Engineer: The target is a DUF3783 domain-containing protein from Clostridium.

Target sequence: MSMLNNSKAILTYGLNEKETKDFQATGHKVINISNEMASMKVKDILEGLKFEVVSKKNFDEKVVIFSNFPDEELQMMVSIAKVITENPIMAVVTETSKEWQFNYLVEHLIEEREWYRSMQGGKA

Starting binder: SRLERIREEIREVLEDIEEMLRYYRERYPEDRERIERLIEMARELMRNVGSPGAREAIREFIRRVRELHREGDVPFGVPMFMLLMRLAELAKRL

Analyst: All structures and effects on binding here are predictions, not measurements, and may be mistaken.

Engineer: What does Asp16Phe do in the binder's first helix?

Analyst: It is expected to reduce affinity. Asp16 rests against the target's Met119, and although phenylalanine might seem a natural partner for methionine, no reliable bound arrangement emerges. The contacts don't explain why. The starting binder remains the parent.

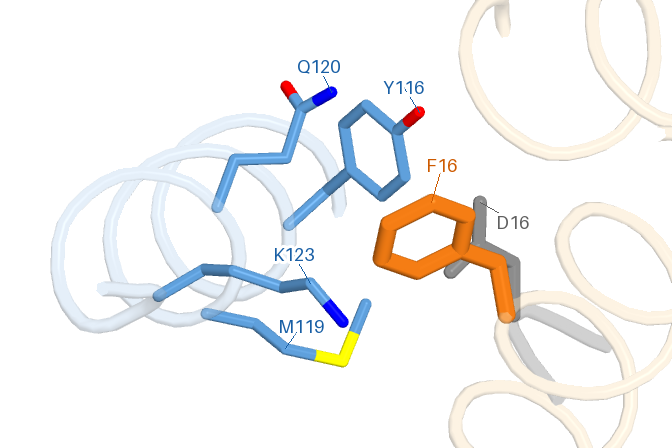
Asp16Phe, with the old side chain in gray, the new one in orange, and target residues Tyr116, Met119, Gln120 and Lys123 in blue. Throughout, dashed lines are the polar contacts of just the one model drawn; the description keeps to bonds found in a majority of the models.

Engineer: How about Tyr28Phe with Gly77Leu, both in loops?

Analyst: Predicted affinity falls. In the parent, Tyr28 lies against the target's His108, and the Gly77 backbone hydrogen-bonds to the target's Glu112. This design cannot be placed with confidence, so either the missing hydroxyl or the bulkier, less flexible loop could be responsible.

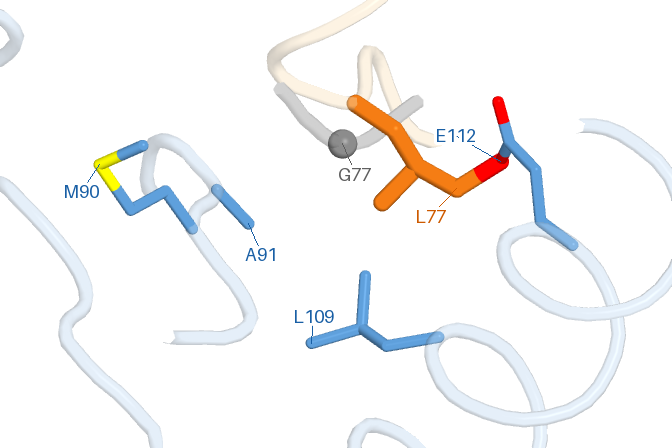
Gly77Leu beside target residues Met90, Ala91, Leu109 and Glu112.

Engineer: And Arg70Glu in helix 3 with Phe81Trp in helix 4?

Analyst: This design is expected to enhance affinity greatly, and it becomes the parent. Phe81 touches the target's Leu74, whereas the larger tryptophan reaches its Val92 and Thr94. Arg70 has no lasting partner, and Glu70 only grazes target Thr96. The binder's His69 also settles against target Thr96 and Trp100. The broader ring plausibly covers more surface, but neither substitution is tested alone.

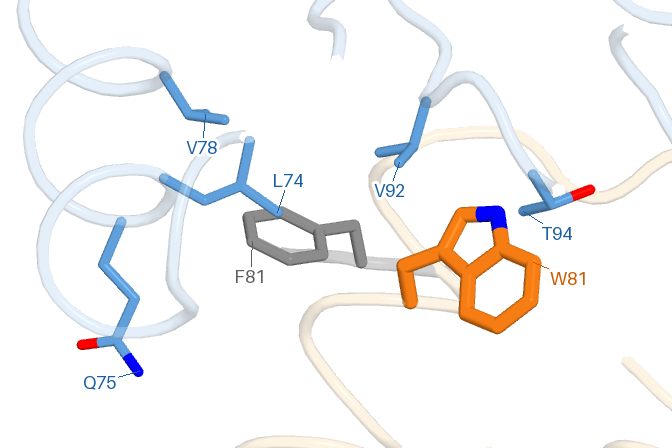
Phe81Trp among target residues Leu74, Gln75, Val78, Val92 and Thr94.

Engineer: What follows from Val78Leu in the binder's helix 4?

Analyst: It should reduce affinity, by the prediction. The valine nestles against the target's Val78, Met90 and Ala91, with a backbone hydrogen bond to Met90. Leucine keeps that bond but leans only on Met90, suggesting that the shorter valine fits this spot better.

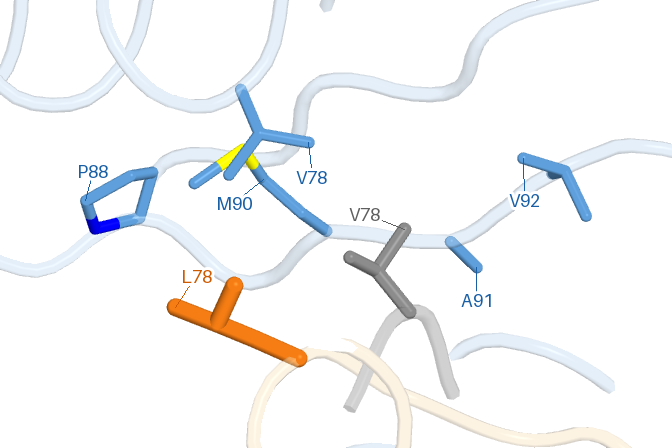
The binder's Val78Leu with the target's Val78, Pro88, Met90, Ala91 and Val92.

Engineer: Suppose Val78Leu comes with Val74Tyr in the preceding loop?

Analyst: A large reduction in affinity is expected. Val74 brushes the target's Trp100, while tyrosine finds no stable contact, and the binder's His69 loses its hydrogen bond to target Thr94. Since Val78Leu alone costs less, the tyrosine probably adds to the harm, perhaps by disturbing the loop.

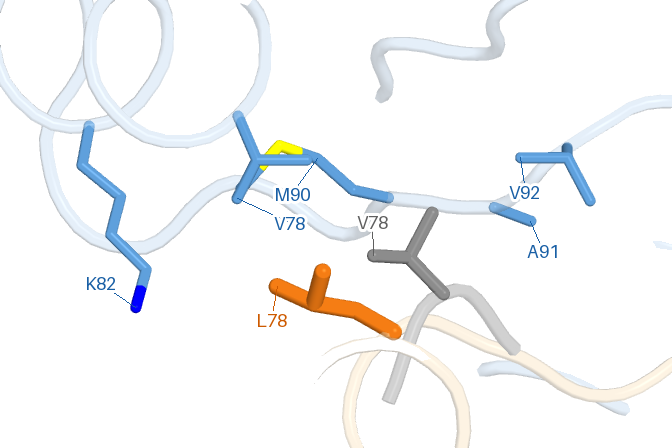
The binder's Val78Leu with the target's Val78, Lys82, Met90, Ala91 and Val92.

Engineer: What about Pro75Asp in that loop, plus Glu89Asp in helix 4?

Analyst: The pair is predicted to reduce affinity sharply, leaving no dependable model of the complex. Pro75 sits against the target's Trp100, Tyr104 and His108, while Glu89 hardly reaches its Gln75. Trading a rigid, nonpolar ring for a charge among aromatic side chains seems the likelier cause, though the two effects aren't separated.

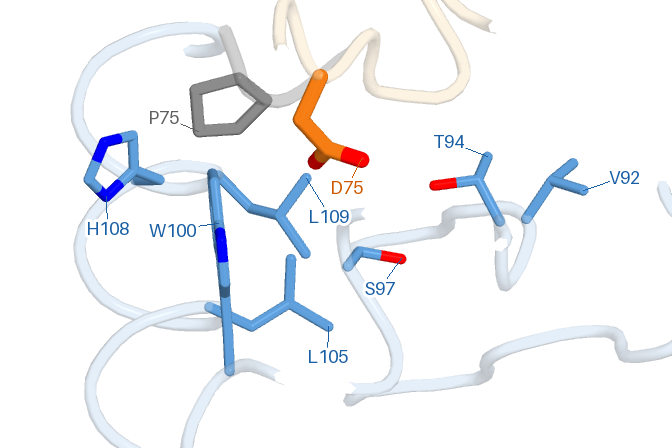
Pro75Asp with target residues including Trp100, Leu105, His108 and Leu109.

Engineer: How do Met82Asp and Met85Asp fare together in helix 4?

Analyst: Expected affinity drops steeply. Between them, the methionines cover the target's Asp71, Leu74, Gln75 and Val78. Asp82 instead forms a salt bridge with target Lys82, Asp85 just skims Gln75, and the binder shifts position. The new charge pair apparently cannot repay the lost packing.

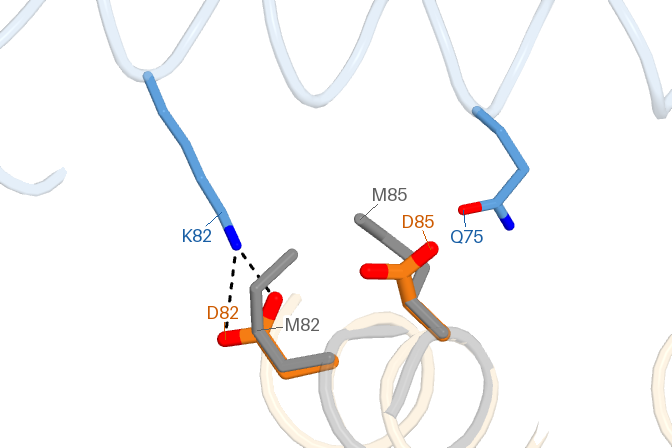
Met82Asp and Met85Asp near target Gln75 and Lys82, with the parent superimposed on this design's pose.

Engineer: And Met82Ile by itself?

Analyst: That is expected to reduce affinity greatly. Methionine's contacts with target Leu74, Gln75 and Val78 give way to an uncertain placement of the binder. Nonpolar character alone seems insufficient here, and methionine's long, flexible, unbranched chain may be what fits.

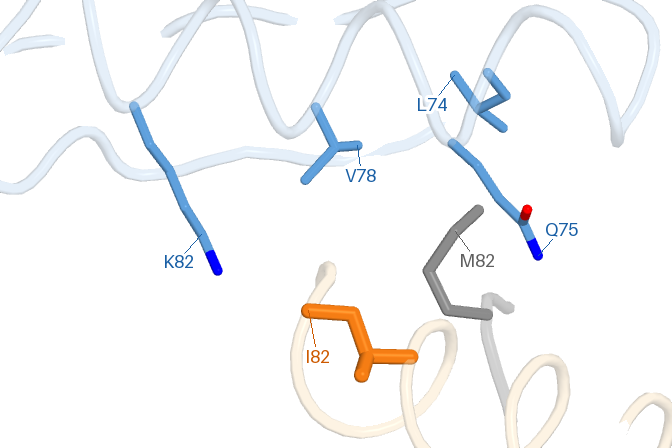
Met82Ile facing target residues Leu74, Gln75, Val78 and Lys82.

Engineer: What happens with Arg27Leu in helix 1 and Met85Glu?

Analyst: The prediction is much lower affinity, with no trustworthy bound structure. Arg27 hydrogen-bonds to the target's His108 and pairs with its Glu111, and a leucine side chain can do neither. Met85 lies against target Asp71, Leu74 and Gln75, where glutamate would bring two negative charges together. Either substitution could hurt.

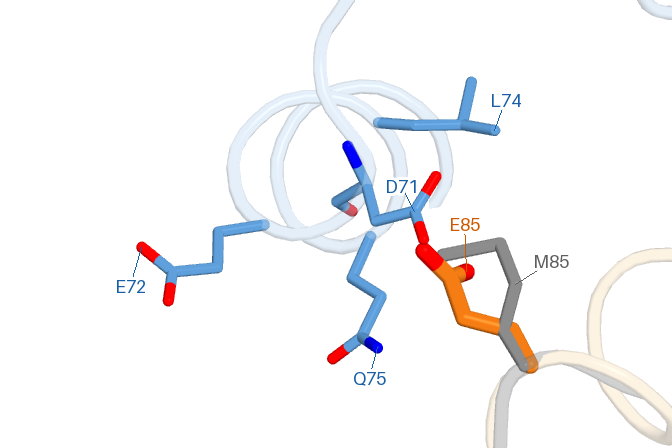
Met85Glu, overlaid on the parent's pose, with target Asp71, Glu72, Leu74 and Gln75.

Engineer: What of Met82Phe with Glu89Tyr?

Analyst: They are expected to reduce affinity severely. Rigid rings replace a methionine fitted against the target's helix and a glutamate at the fringe of its Gln75. Crowding is possible, but the complex is too uncertain to show new contacts.

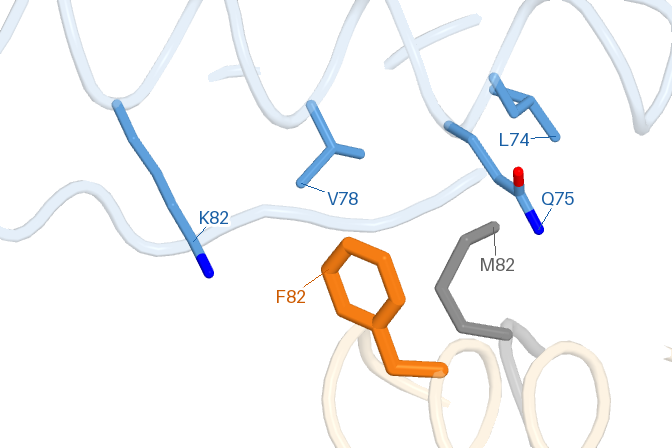
Met82Phe beside target residues Leu74, Gln75, Val78 and Lys82.

Engineer: How does Phe76Met do, in the loop before helix 4?

Analyst: It is predicted to enhance affinity greatly, making this design the new parent. Phe76 only grazes the target's Leu109. Met76 lies against the target's strand residue Val92, and their backbones hydrogen-bond. The binder's His69 trades its earlier contacts with target Thr94 and Thr96 for backbone hydrogen bonds, and its Arg66 gains a salt bridge to target Asp71. A flexible side chain may let the loop settle closer to the strand.

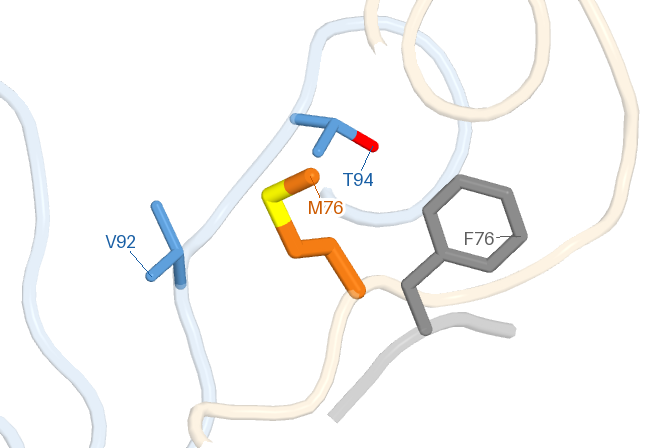
Phe76Met alongside target residues Val92 and Thr94.

Engineer: And Glu19Thr in helix 1 with Gly77Val?

Analyst: Expected affinity is about unchanged, so the parent stays. Thr19 meets the target's Trp115 and Val77 its Glu112, where the old residues make only glancing contacts, but the binder's Trp81 loses touch with target Val92. Gains and losses may cancel. In this setting, position 77 need not be glycine.

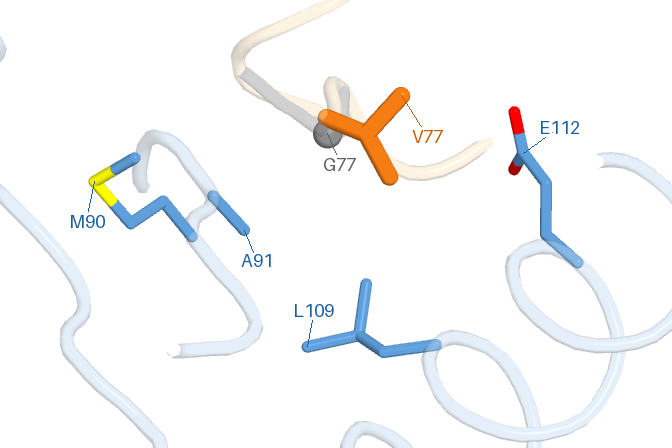
Gly77Val with target residues Met90, Ala91, Leu109 and Glu112.

Engineer: What does Arg27Ser do alone?

Analyst: It is expected to reduce affinity substantially. The hydrogen bond to target His108 and the salt bridge to Glu111 both vanish, and serine holds on to nothing. The binder's His69 also loses its backbone bonds. Arginine's reach and charge appear to matter, consistent with the design containing Arg27Leu.

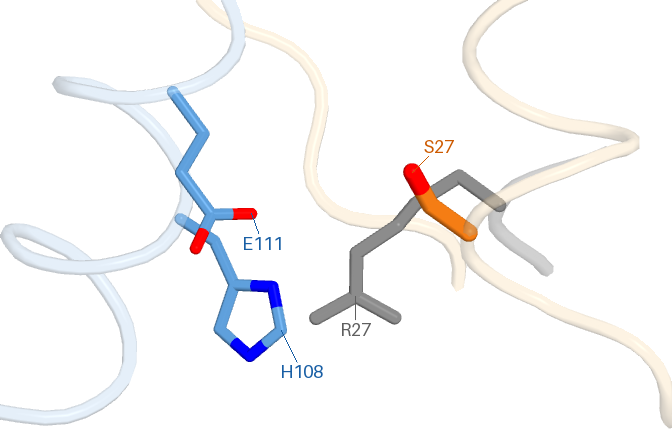
Arg27Ser opposite target residues His108 and Glu111.

Engineer: How about Pro79Thr, early in helix 4?

Analyst: Little change in affinity is predicted, and the substitution isn't kept. Proline scarcely meets the target's Met90, while threonine rests on its Tyr116. An added contact evidently need not improve a design.

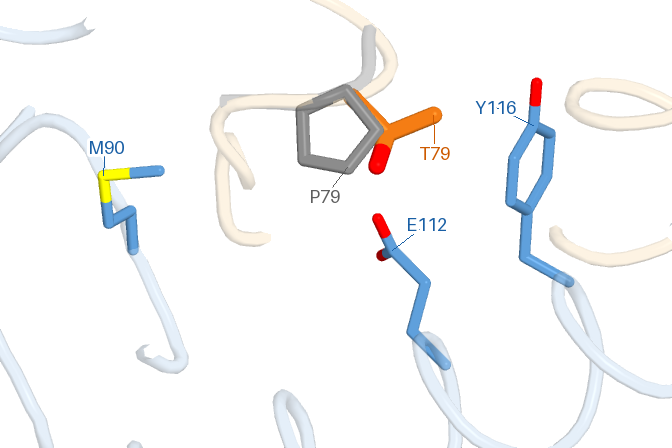
Pro79Thr near target residues Met90, Glu112 and Tyr116.

Engineer: What comes of the loop substitution Gly72Trp with Trp81Asn?

Analyst: Modelled affinity is greatly reduced. Position 72 keeps its backbone hydrogen bond to target Thr96. Trp81, however, hydrogen-bonds to the target's Asp71 and spreads over its Leu74, Gln75 and Val92, whereas asparagine merely brushes Leu74. Losing that ring is the likelier cause, though Gly72Trp may contribute.

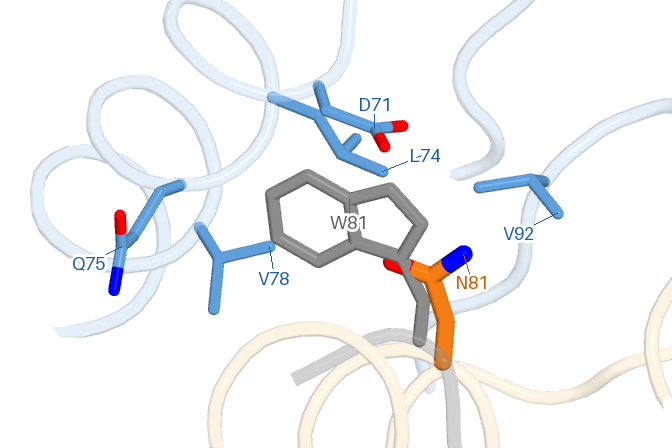
Trp81Asn among target residues Asp71, Leu74, Gln75, Val78 and Val92.

Engineer: And Tyr28Phe with Met76Asp?

Analyst: This design is expected to reduce affinity markedly. Yet Asp76 keeps both the backbone bond and the packing with target Val92, and Phe28 retains target His108 while adding Trp100. The binder's Arg27 does lose its bond to His108, but the contacts explain little. Partly burying a charge beside valine may be costly, though Tyr28Phe cannot be cleared.

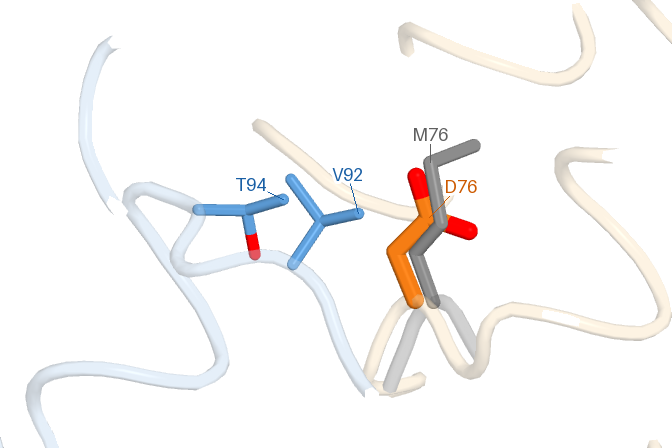
Met76Asp next to target residues Val92 and Thr94.

Engineer: What does Met85Lys give?

Analyst: Lower affinity is expected. Methionine rests on the target's Asp71, while lysine pairs with its Glu72 and touches Gln75. Meanwhile the binder's Trp81 loses its hydrogen bond to Asp71, so the new salt bridge may be worth less than what it displaces.

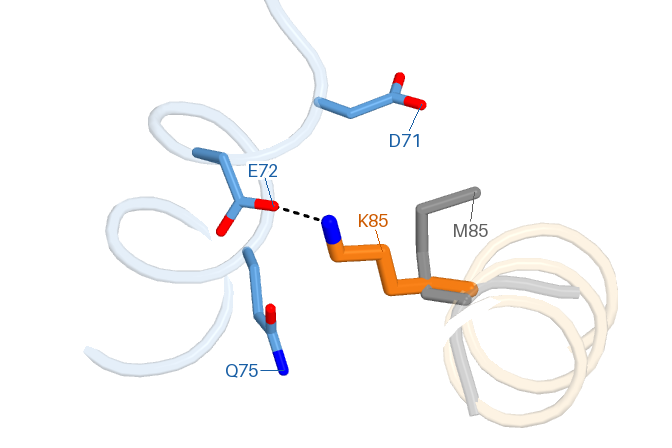
Met85Lys with target residues Asp71, Glu72 and Gln75.

Engineer: Which design comes out best overall?

Analyst: The one carrying Arg70Glu, Phe76Met and Phe81Trp, with far higher predicted affinity than the starting binder.

Its sequence: SRLERIREEIREVLEDIEEMLRYYRERYPEDRERIERLIEMARELMRNVGSPGAREAIREFIRRVRELHEEGDVPMGVPMWMLLMRLAELAKRL

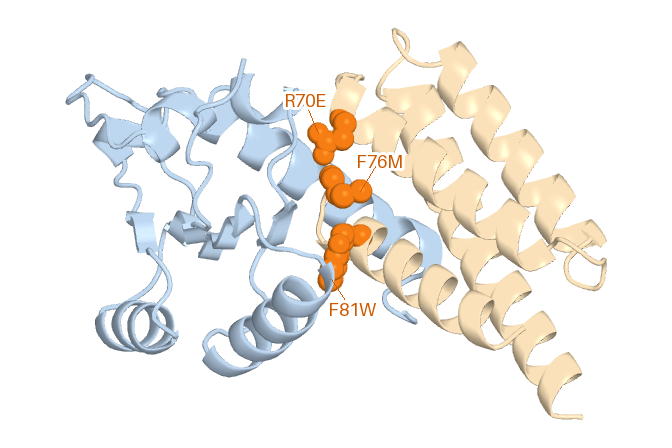
The final complex, with the target in pale blue, the binder in pale orange, and the side chains from Arg70Glu, Phe76Met and Phe81Trp as orange spheres.

Engineer: So what does this target want from a binder?

Analyst: The predictions favor backbone hydrogen bonds to the target's strand, with a flexible, nonpolar Met76 at its Val92 and a compact binder Val78 at its Met90. The binder's His69 and Gly72 extend that bonding to target Thr94 and Thr96.

On one side, they favor a broad tryptophan at binder position 81, reaching target Asp71, Leu74 and Val92. Methionine is preferred at 85 and also at 82, though the evidence for 82 comes from an earlier parent. On the other side, they favor Pro75 against target Trp100 and a long, positive Arg27 reaching target His108 and Glu111.

Binder positions 19, 77 and 79 tolerate some change. The predictions argue against lengthening Val78, branching at 82, shortening Arg27 or placing phenylalanine at 16. Designs that put charges at 75, 76, 82 or 85 all lose predicted affinity, even when a new salt bridge forms.